Side-chain preferences of a minibinder against a galectin

The target is a galectin from a laurasiatherian mammal, and the sequence used here may represent one domain of the protein. Galectins are a family of carbohydrate-binding proteins with a β-sandwich fold.

Target sequence: VLYTWHVSLSIGSSVTIRGKPAISFSKNPEMQVDFHTGTDENSDVAFHFQVYFGISVKINNRQNGSWNCDVASSGMPFVDGQPFELHISVLQNEYQVTVNGQKYYSLAHRLPPQSVKFVQVWRDVSLSSVCVCRGM

Starting sequence of the 90-residue minibinder: SLLSRYEEFLNSLFALLEEYGVSVKQSRQKAEEIRGQELPTPEQYEEVASRARFFGRQSPAAQDPEYRRRLERAERELEELERAAREARQ

The two are predicted to dock like this:
Amino acid sequence: VLYTWHVSLSIGSSVTIRGKPAISFSKNPEMQVDFHTGTDENSDVAFHFQVYFGISVKINNRQNGSWNCDVASSGMPFVDGQPFELHISVLQNEYQVTVNGQKYYSLAHRLPPQSVKFVQVWRDVSLSSVCVCRGM
Amino acid sequence: SLLSRYEEFLNSLFALLEEYGVSVKQSRQKAEEIRGQELPTPEQYEEVASRARFFGRQSPAAQDPEYRRRLERAERELEELERAAREARQ
Repeated sequence: VLYTWHVSLSIGSSVTIRGKPAISFSKNPEMQVDFHTGTDENSDVAFHFQVYFGISVKINNRQNGSWNCDVASSGMPFVDGQPFELHISVLQNEYQVTVNGQKYYSLAHRLPPQSVKFVQVWRDVSLSSVCVCRGM
Repeated sequence: SLLSRYEEFLNSLFALLEEYGVSVKQSRQKAEEIRGQELPTPEQYEEVASRARFFGRQSPAAQDPEYRRRLERAERELEELERAAREARQ
């Protein structure tokens, strides 16, 4: 299922995504979170968070049609059949990712966070809420 | 079948988008991956259709009134398919 939100991000903003995996980890579900900067499926992606539930997490960005070297973080902070809270803070030099209240990973900015136009969350997830919040 | 209706819809949608220069390469690739699965689902096709439609709506091509009319028709067809899929699960 695809979820899309038009957003305006600045330093101090955060995106909080609450949901659950839509199917059992035994069926190899995925979740993809993309912060898009343009209106084409090939637009630059400021923040890409790809979860292969029960297997791995890959974090990256896309510039000028090319993915940079992705960083696979160790550990699987998502639990089969359980709701999650994914929190992405826009800090001065990085996106800080927190899963279920625990800091998980940070991705340095390679594109200005202000260039992000919308957030897409898709694949095998069922979302209950998304909040784009400011730090004030 | 519902799956074949989604496949026919996607082909029609992709052809429309391509006619107006809207990229669908990633969307076509994903649709072919779904078609090759042992047990594809309508929800998988729905996701591809919804994403392609979203980018089609955001495209500068949407300034063309004929494109807008055709895309709006496709959007109504997708909504009809989505209702049929929801009904079939009951």

The site is a stretch of β-strand surface bearing Leu2, Thr4, His6, His36, Phe118, Gln120 and Trp122. It is bordered by loops, including an acidic one running from Gly38 to Asn42 and another carrying Arg123 and Asp124. In the starting design, the binder's third helix lays Glu47, Arg51, Phe54 and Phe55 across the strands, while the start of its second helix and the preceding loop form hydrogen bonds with target Glu41 and Asn42.

All structures and binding effects described here are computed predictions, not experimental measurements. Each design makes one swap in the parent sequence, meaning the best-ranked sequence up to that point, and is compared with it.

1. R51K is predicted to impair binding severely. In the parent sequence, Arg51 of the third helix lies against target Leu2 and Trp122 and forms a hydrogen bond with Gln120. The lysine design cannot be placed reliably on the target. Since lysine keeps the positive charge, the position probably depends on the reach, flat shape or hydrogen-bonding pattern of arginine's guanidinium group.

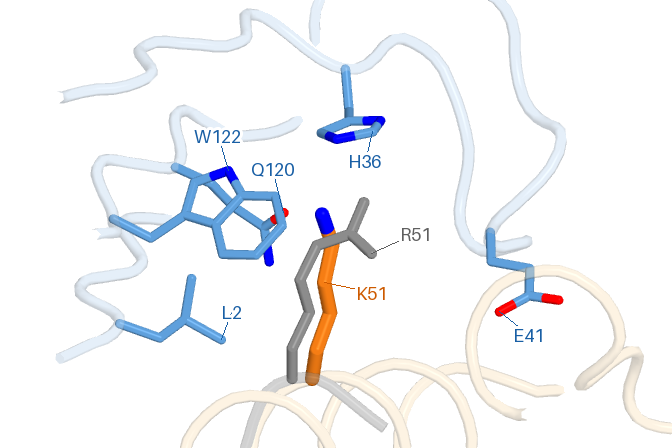
The R51K swap, with the old side chain in gray, the new one in orange, and target Leu2, His36, Glu41, Gln120 and Trp122 in blue. In every panel, a dashed line is a polar contact in that particular model; the description keeps to bonds found in a majority of the models.

2. With E47F, computed binding goes down. Binder Glu47, a turn earlier on the same helix, forms hydrogen bonds with the backbone of target Val1 and Arg123 and rests against Val1 and Trp122. A phenyl ring cannot make those bonds and may be too bulky here, although the modelled complex is too uncertain to show this.

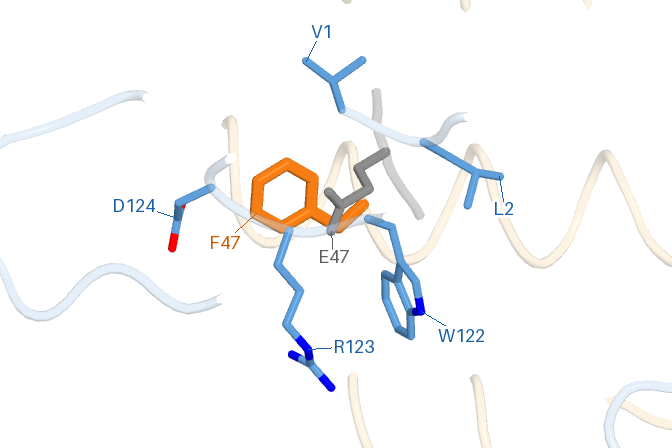
The E47F swap beside target Val1, Leu2, Trp122, Arg123 and Asp124.

3. The R51E design ranks far worse than the parent sequence. No dependable binding arrangement emerges for it. Glutamate is shorter than arginine and opposite in charge, so it plausibly fails to reproduce the contacts with target Leu2, Trp122 and Gln120, and it may be repelled by the nearby target Glu41.

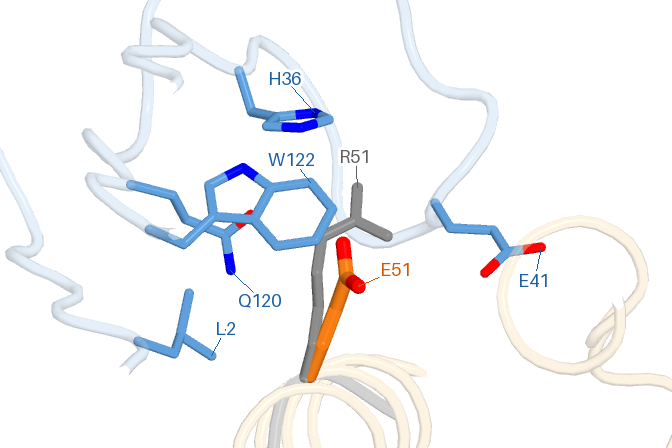
The R51E variant laid onto the parent's pose, with target Leu2, His36, Glu41, Gln120 and Trp122.

4. K30R is predicted to improve binding, and this design becomes the parent sequence. Binder Lys30, on the second helix, sits close to the like charge of target Arg123, and the new arginine does too. Arginine's more dispersed charge may be easier to accommodate there, but the contacts themselves do not explain the gain.

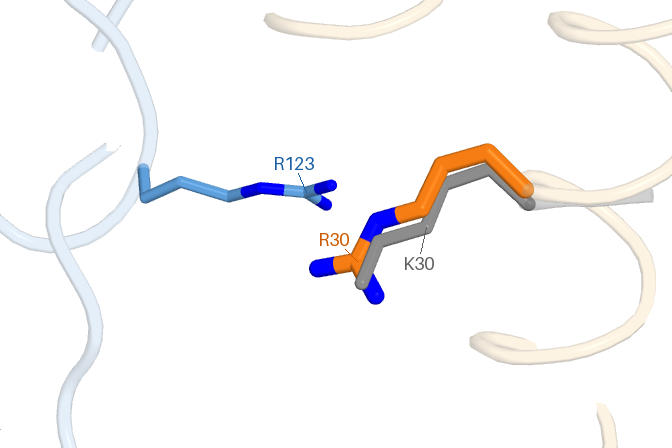
The K30R swap next to target Arg123.

5. Predicted affinity is much lower with F54Q. In the parent sequence, Phe54 of the third helix covers target Thr4 and Phe118, whereas the glutamine design has no well-defined position on the target. A flexible, polar amide is probably a poor substitute for an aromatic ring on this patch of strand.

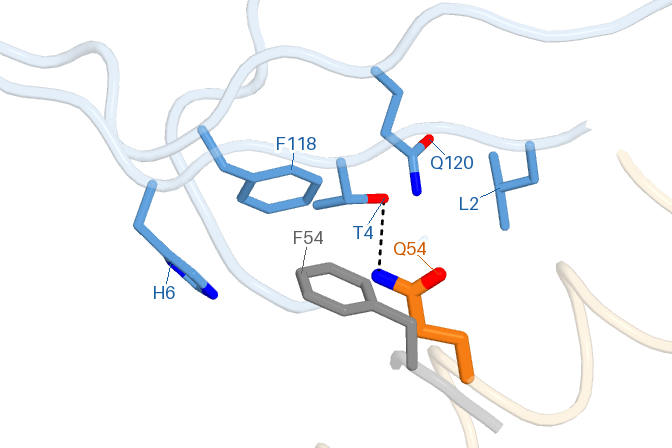
The F54Q swap over target Leu2, Thr4, His6, Phe118 and Gln120.

6. S23T leaves computed binding about the same, and the parent sequence is retained. Binder Ser23, in the loop before the second helix, forms a hydrogen bond with target Asn42. Threonine bonds instead with target Asp40 and leans on Glu41, while binder Glu47 gains contact with target Arg123. The old and new arrangements appear to be of similar worth.

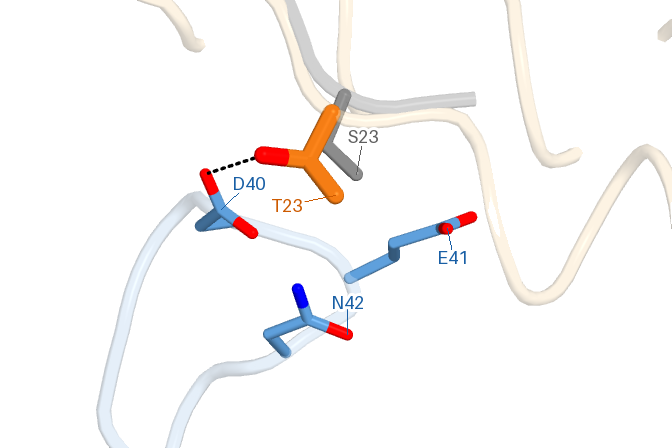
The S23T swap alongside target Asp40, Glu41 and Asn42.

7. The S23D design ranks about level with the parent sequence and is not carried forward. Aspartate preserves the hydrogen bond to target Asn42 but brings a negative charge close to Glu41. Any repulsion seems small or compensated, which suggests that this loop position accepts a range of small polar side chains.

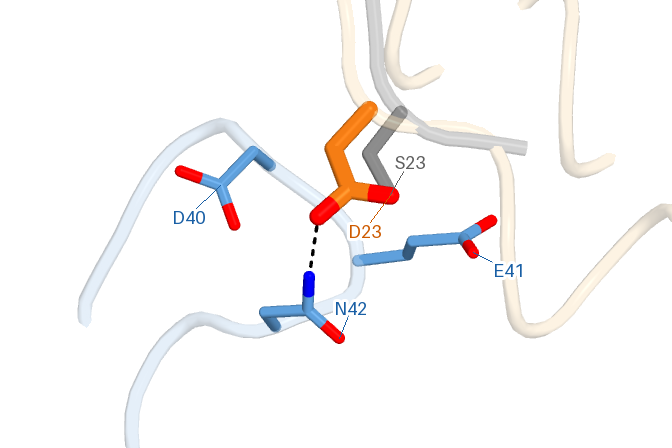
The S23D swap alongside target Asp40, Glu41 and Asn42.

8. E47S is expected to enhance affinity greatly, and it enters the parent sequence. Serine gives up glutamate's hydrogen bonds to the target backbone and its contact with Trp122, touching only Val1. Binder Ser27 also loses a backbone hydrogen bond to target Glu41. Binder Arg30, however, now rests on target Trp122 and forms salt bridges with target Glu30 and Asp124. A likely reading is that a small, neutral residue at position 47 frees the arginine to engage the target, so the benefit arises largely through a neighbour.

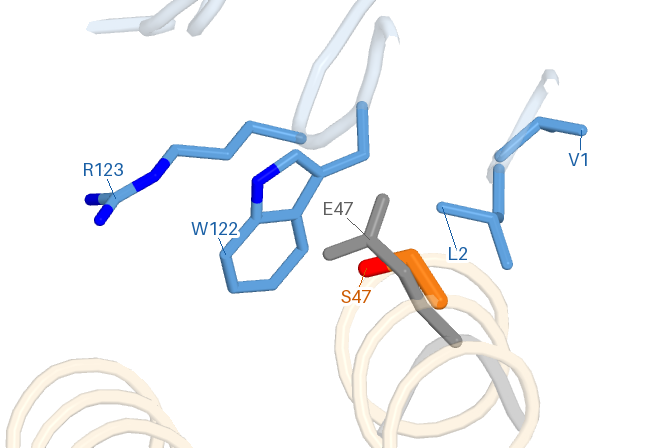
The E47S swap near target Val1, Leu2, Trp122 and Arg123.

9. With R51I, computed binding goes down sharply. In the current parent sequence, Arg51 lies against target Leu2, Gln120 and Trp122, with a hydrogen bond to Gln120 and a salt bridge to Glu41. Isoleucine retains only the nonpolar contacts with Leu2 and Trp122. New contacts from binder Ser23 and Val24 to target Glu41 do not compensate, which points to the importance of arginine's polar tip.

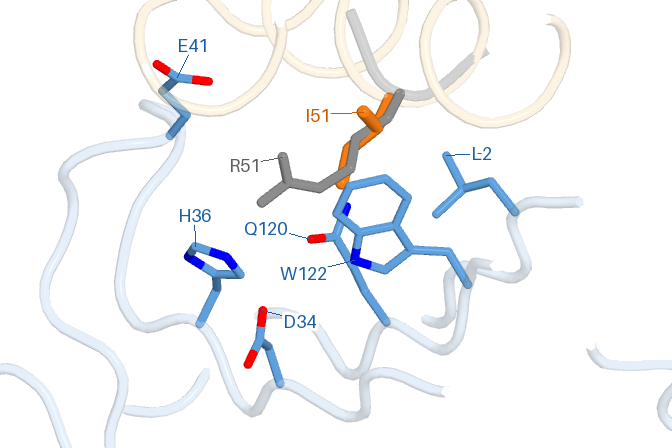
The R51I swap among target Leu2, Asp34, His36, Glu41, Gln120 and Trp122.

10. S27E is predicted to impair binding strongly. Binder Ser27, on the second helix, forms a hydrogen bond with target Glu41, and the glutamate design yields no trustworthy model of the complex. Replacing a small hydroxyl donor with a longer carboxylate presumably both crowds and repels that acidic partner.

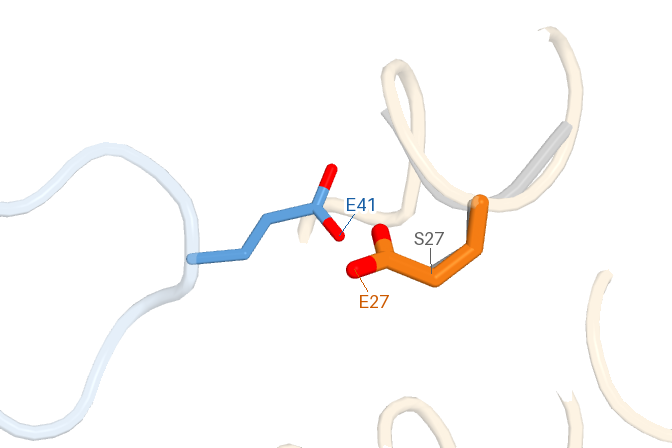
The S27E variant laid onto the parent's pose, with target Glu41.

11. The F54V design ranks worse. Where binder Phe54 sits firmly on target Thr4 and Phe118, valine only grazes Leu2, Thr4 and Gln120. Binder Ser27 gains a backbone hydrogen bond to target Glu41, and binder Gln58 bonds to the backbone of target Thr39, without making up the difference. Taken with the glutamine result, this suggests that position 54 needs size as well as nonpolar character.

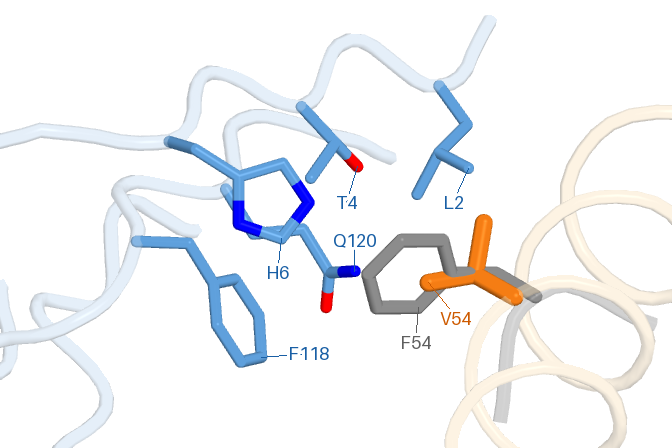
The F54V swap over target Leu2, Thr4, His6, Phe118 and Gln120.

12. Predicted affinity is higher with Q37R, which joins K30R and E47S in the parent sequence. Gln37, in the binder loop after the second helix, makes no lasting contact with the target. Arginine forms hydrogen bonds with the backbone of target Lys27 and Asn28, lies against Asn28 and makes a salt bridge with target Glu30. Elsewhere, binder Ser27 regains its backbone bond to target Glu41, and binder Arg30 loses its bridge to target Asp124. Binder Glu33 loses both a bridge to target Arg123 and an unfavorable approach to target Glu30. The net gain probably comes from extending the interface to another target loop.

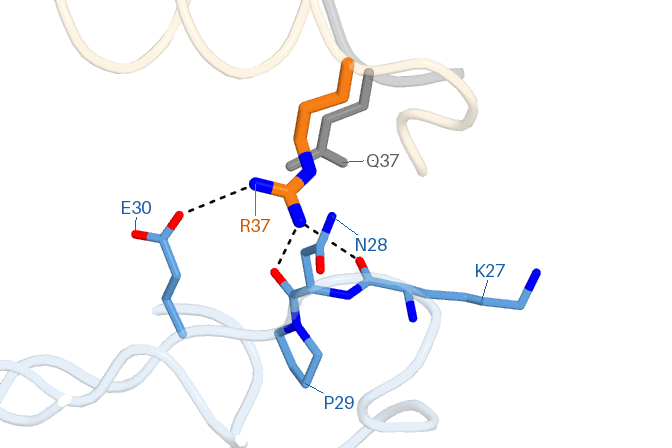
The Q37R swap beside target Lys27, Asn28, Pro29 and Glu30.

13. R51V is expected to reduce affinity. Like isoleucine, valine keeps contact with target Leu2 and Trp122 but loses Gln120, which is the likely cost. Around it, binder Ser23 meets target Glu41, binder Gln26 bonds to target Arg62, and binder Phe54 reaches target Leu2. These adjustments may soften the loss, although valine and isoleucine are judged against different parent sequences.

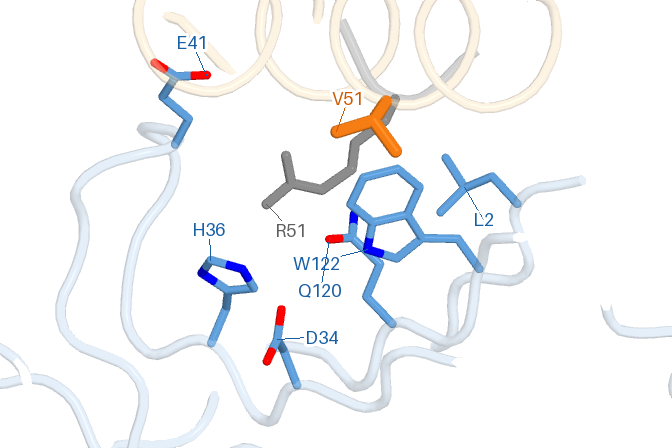
The R51V swap among target Leu2, Asp34, His36, Glu41, Gln120 and Trp122.

14. With S47P, computed binding goes down. Proline adds target Leu2 to serine's contact with Val1. Binder Arg37 gains a salt bridge to target Asp124 but loses its bond to the backbone of target Lys27, and binder Gln44 loses its hydrogen bond to Asp124. Proline lacks a backbone amide hydrogen and may distort this part of the third helix.

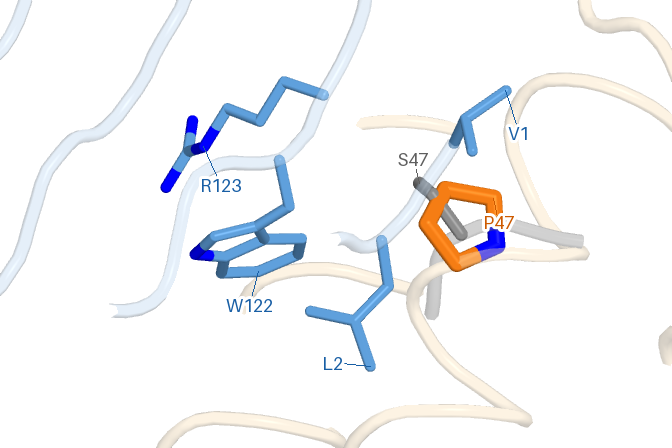
The S47P swap near target Val1, Leu2, Trp122 and Arg123.

15. The S47V design ranks worse than the parent sequence. Valine keeps the contact with target Val1 and adds one with Trp122, so lost contacts do not account for the result. Every other residue tried at position 47 is larger than serine, which suggests that extra bulk is unwelcome even when it touches more of the target.

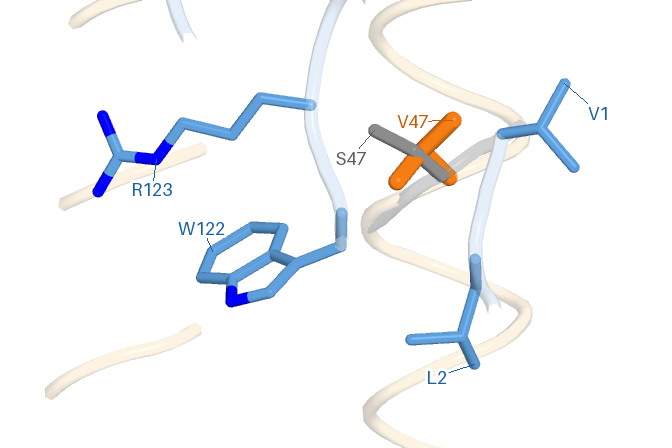
The S47V swap near target Val1, Leu2, Trp122 and Arg123.

16. R51E, now made in the parent sequence carrying Arg30, Arg37 and Ser47, gives a far lower predicted affinity. The swap removes the arginine that spans target Leu2, Gln120 and Trp122, and the binder's placement again becomes uncertain. The gains elsewhere apparently cannot offset a charge reversal here.

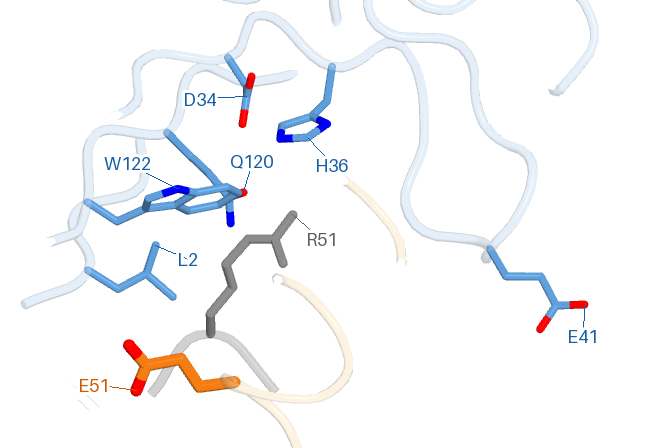
The R51E swap among target Leu2, Asp34, His36, Glu41, Gln120 and Trp122.

17. S27R is expected to reduce affinity greatly. Binder Ser27 holds target Glu41 through both its backbone and its hydroxyl group. Arginine instead lies along Glu41 and forms a salt bridge with it, but the backbone bonds from binder Lys25 and Gln26 to Glu41 disappear, as does the bond from binder Arg37 to target Lys27. Binder Glu33 also approaches the like charge of target Glu30. New links from binder Ser47 to the backbone of target Arg123, and from binder Arg51 to target Asp34, do not compensate. Since long side chains of either charge fare badly, a small one is probably needed to let Glu41 nestle against the start of the helix.

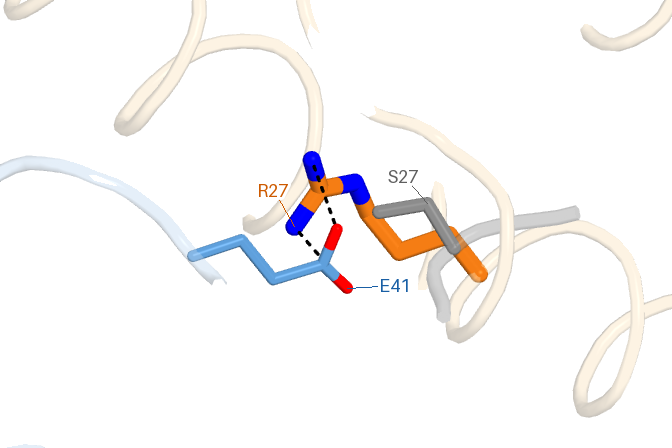
The S27R swap next to target Glu41.

The best sequence overall is that of design 12, which combines K30R, Q37R and E47S. It ranks far better than the starting design, and its interface is predicted with confidence.

Final sequence: SLLSRYEEFLNSLFALLEEYGVSVKQSRQRAEEIRGRELPTPEQYESVASRARFFGRQSPAAQDPEYRRRLERAERELEELERAAREARQ

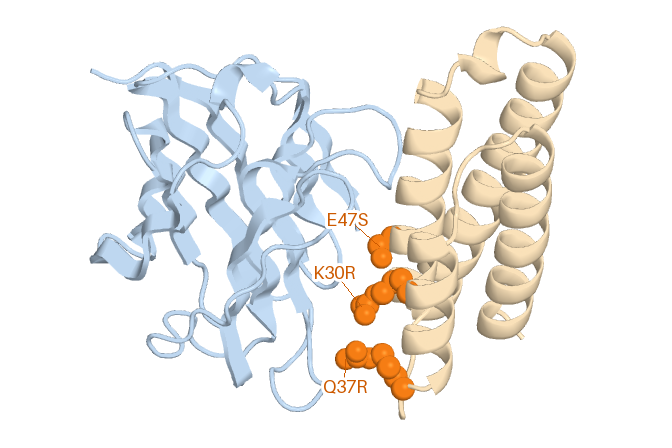
The whole final complex, with the target in pale blue, the binder in pale orange, and the side chains changed by K30R, Q37R and E47S as orange spheres.

The predictions favor a binder that covers the target's strands with a helix and holds the surrounding loops with polar groups. On that helix, they favor arginine at position 51, lying across target Leu2 and Trp122 and bonding to Gln120, and a large aromatic residue at position 54, over target Thr4, His6 and Phe118. Binder Phe55 spans target His36, Phe118 and the acidic loop, although no swap tests its contribution. A small hydroxyl residue is preferred at binder position 27, where it joins the backbone of residues 25 to 27 in holding target Glu41. At the other side of the site, arginines at binder positions 30 and 37 pair with target Glu30, and serine is the best residue tried at position 47. Binder position 23 tolerates serine, threonine or aspartate.

The predictions disfavor replacing binder Arg51, even with lysine, and they disfavor a small or polar residue at position 54, a long charged one at position 27, and proline or added bulk at position 47. An extra contact or salt bridge appears to be worth little on this target if it displaces the backbone hydrogen bonds around Glu41.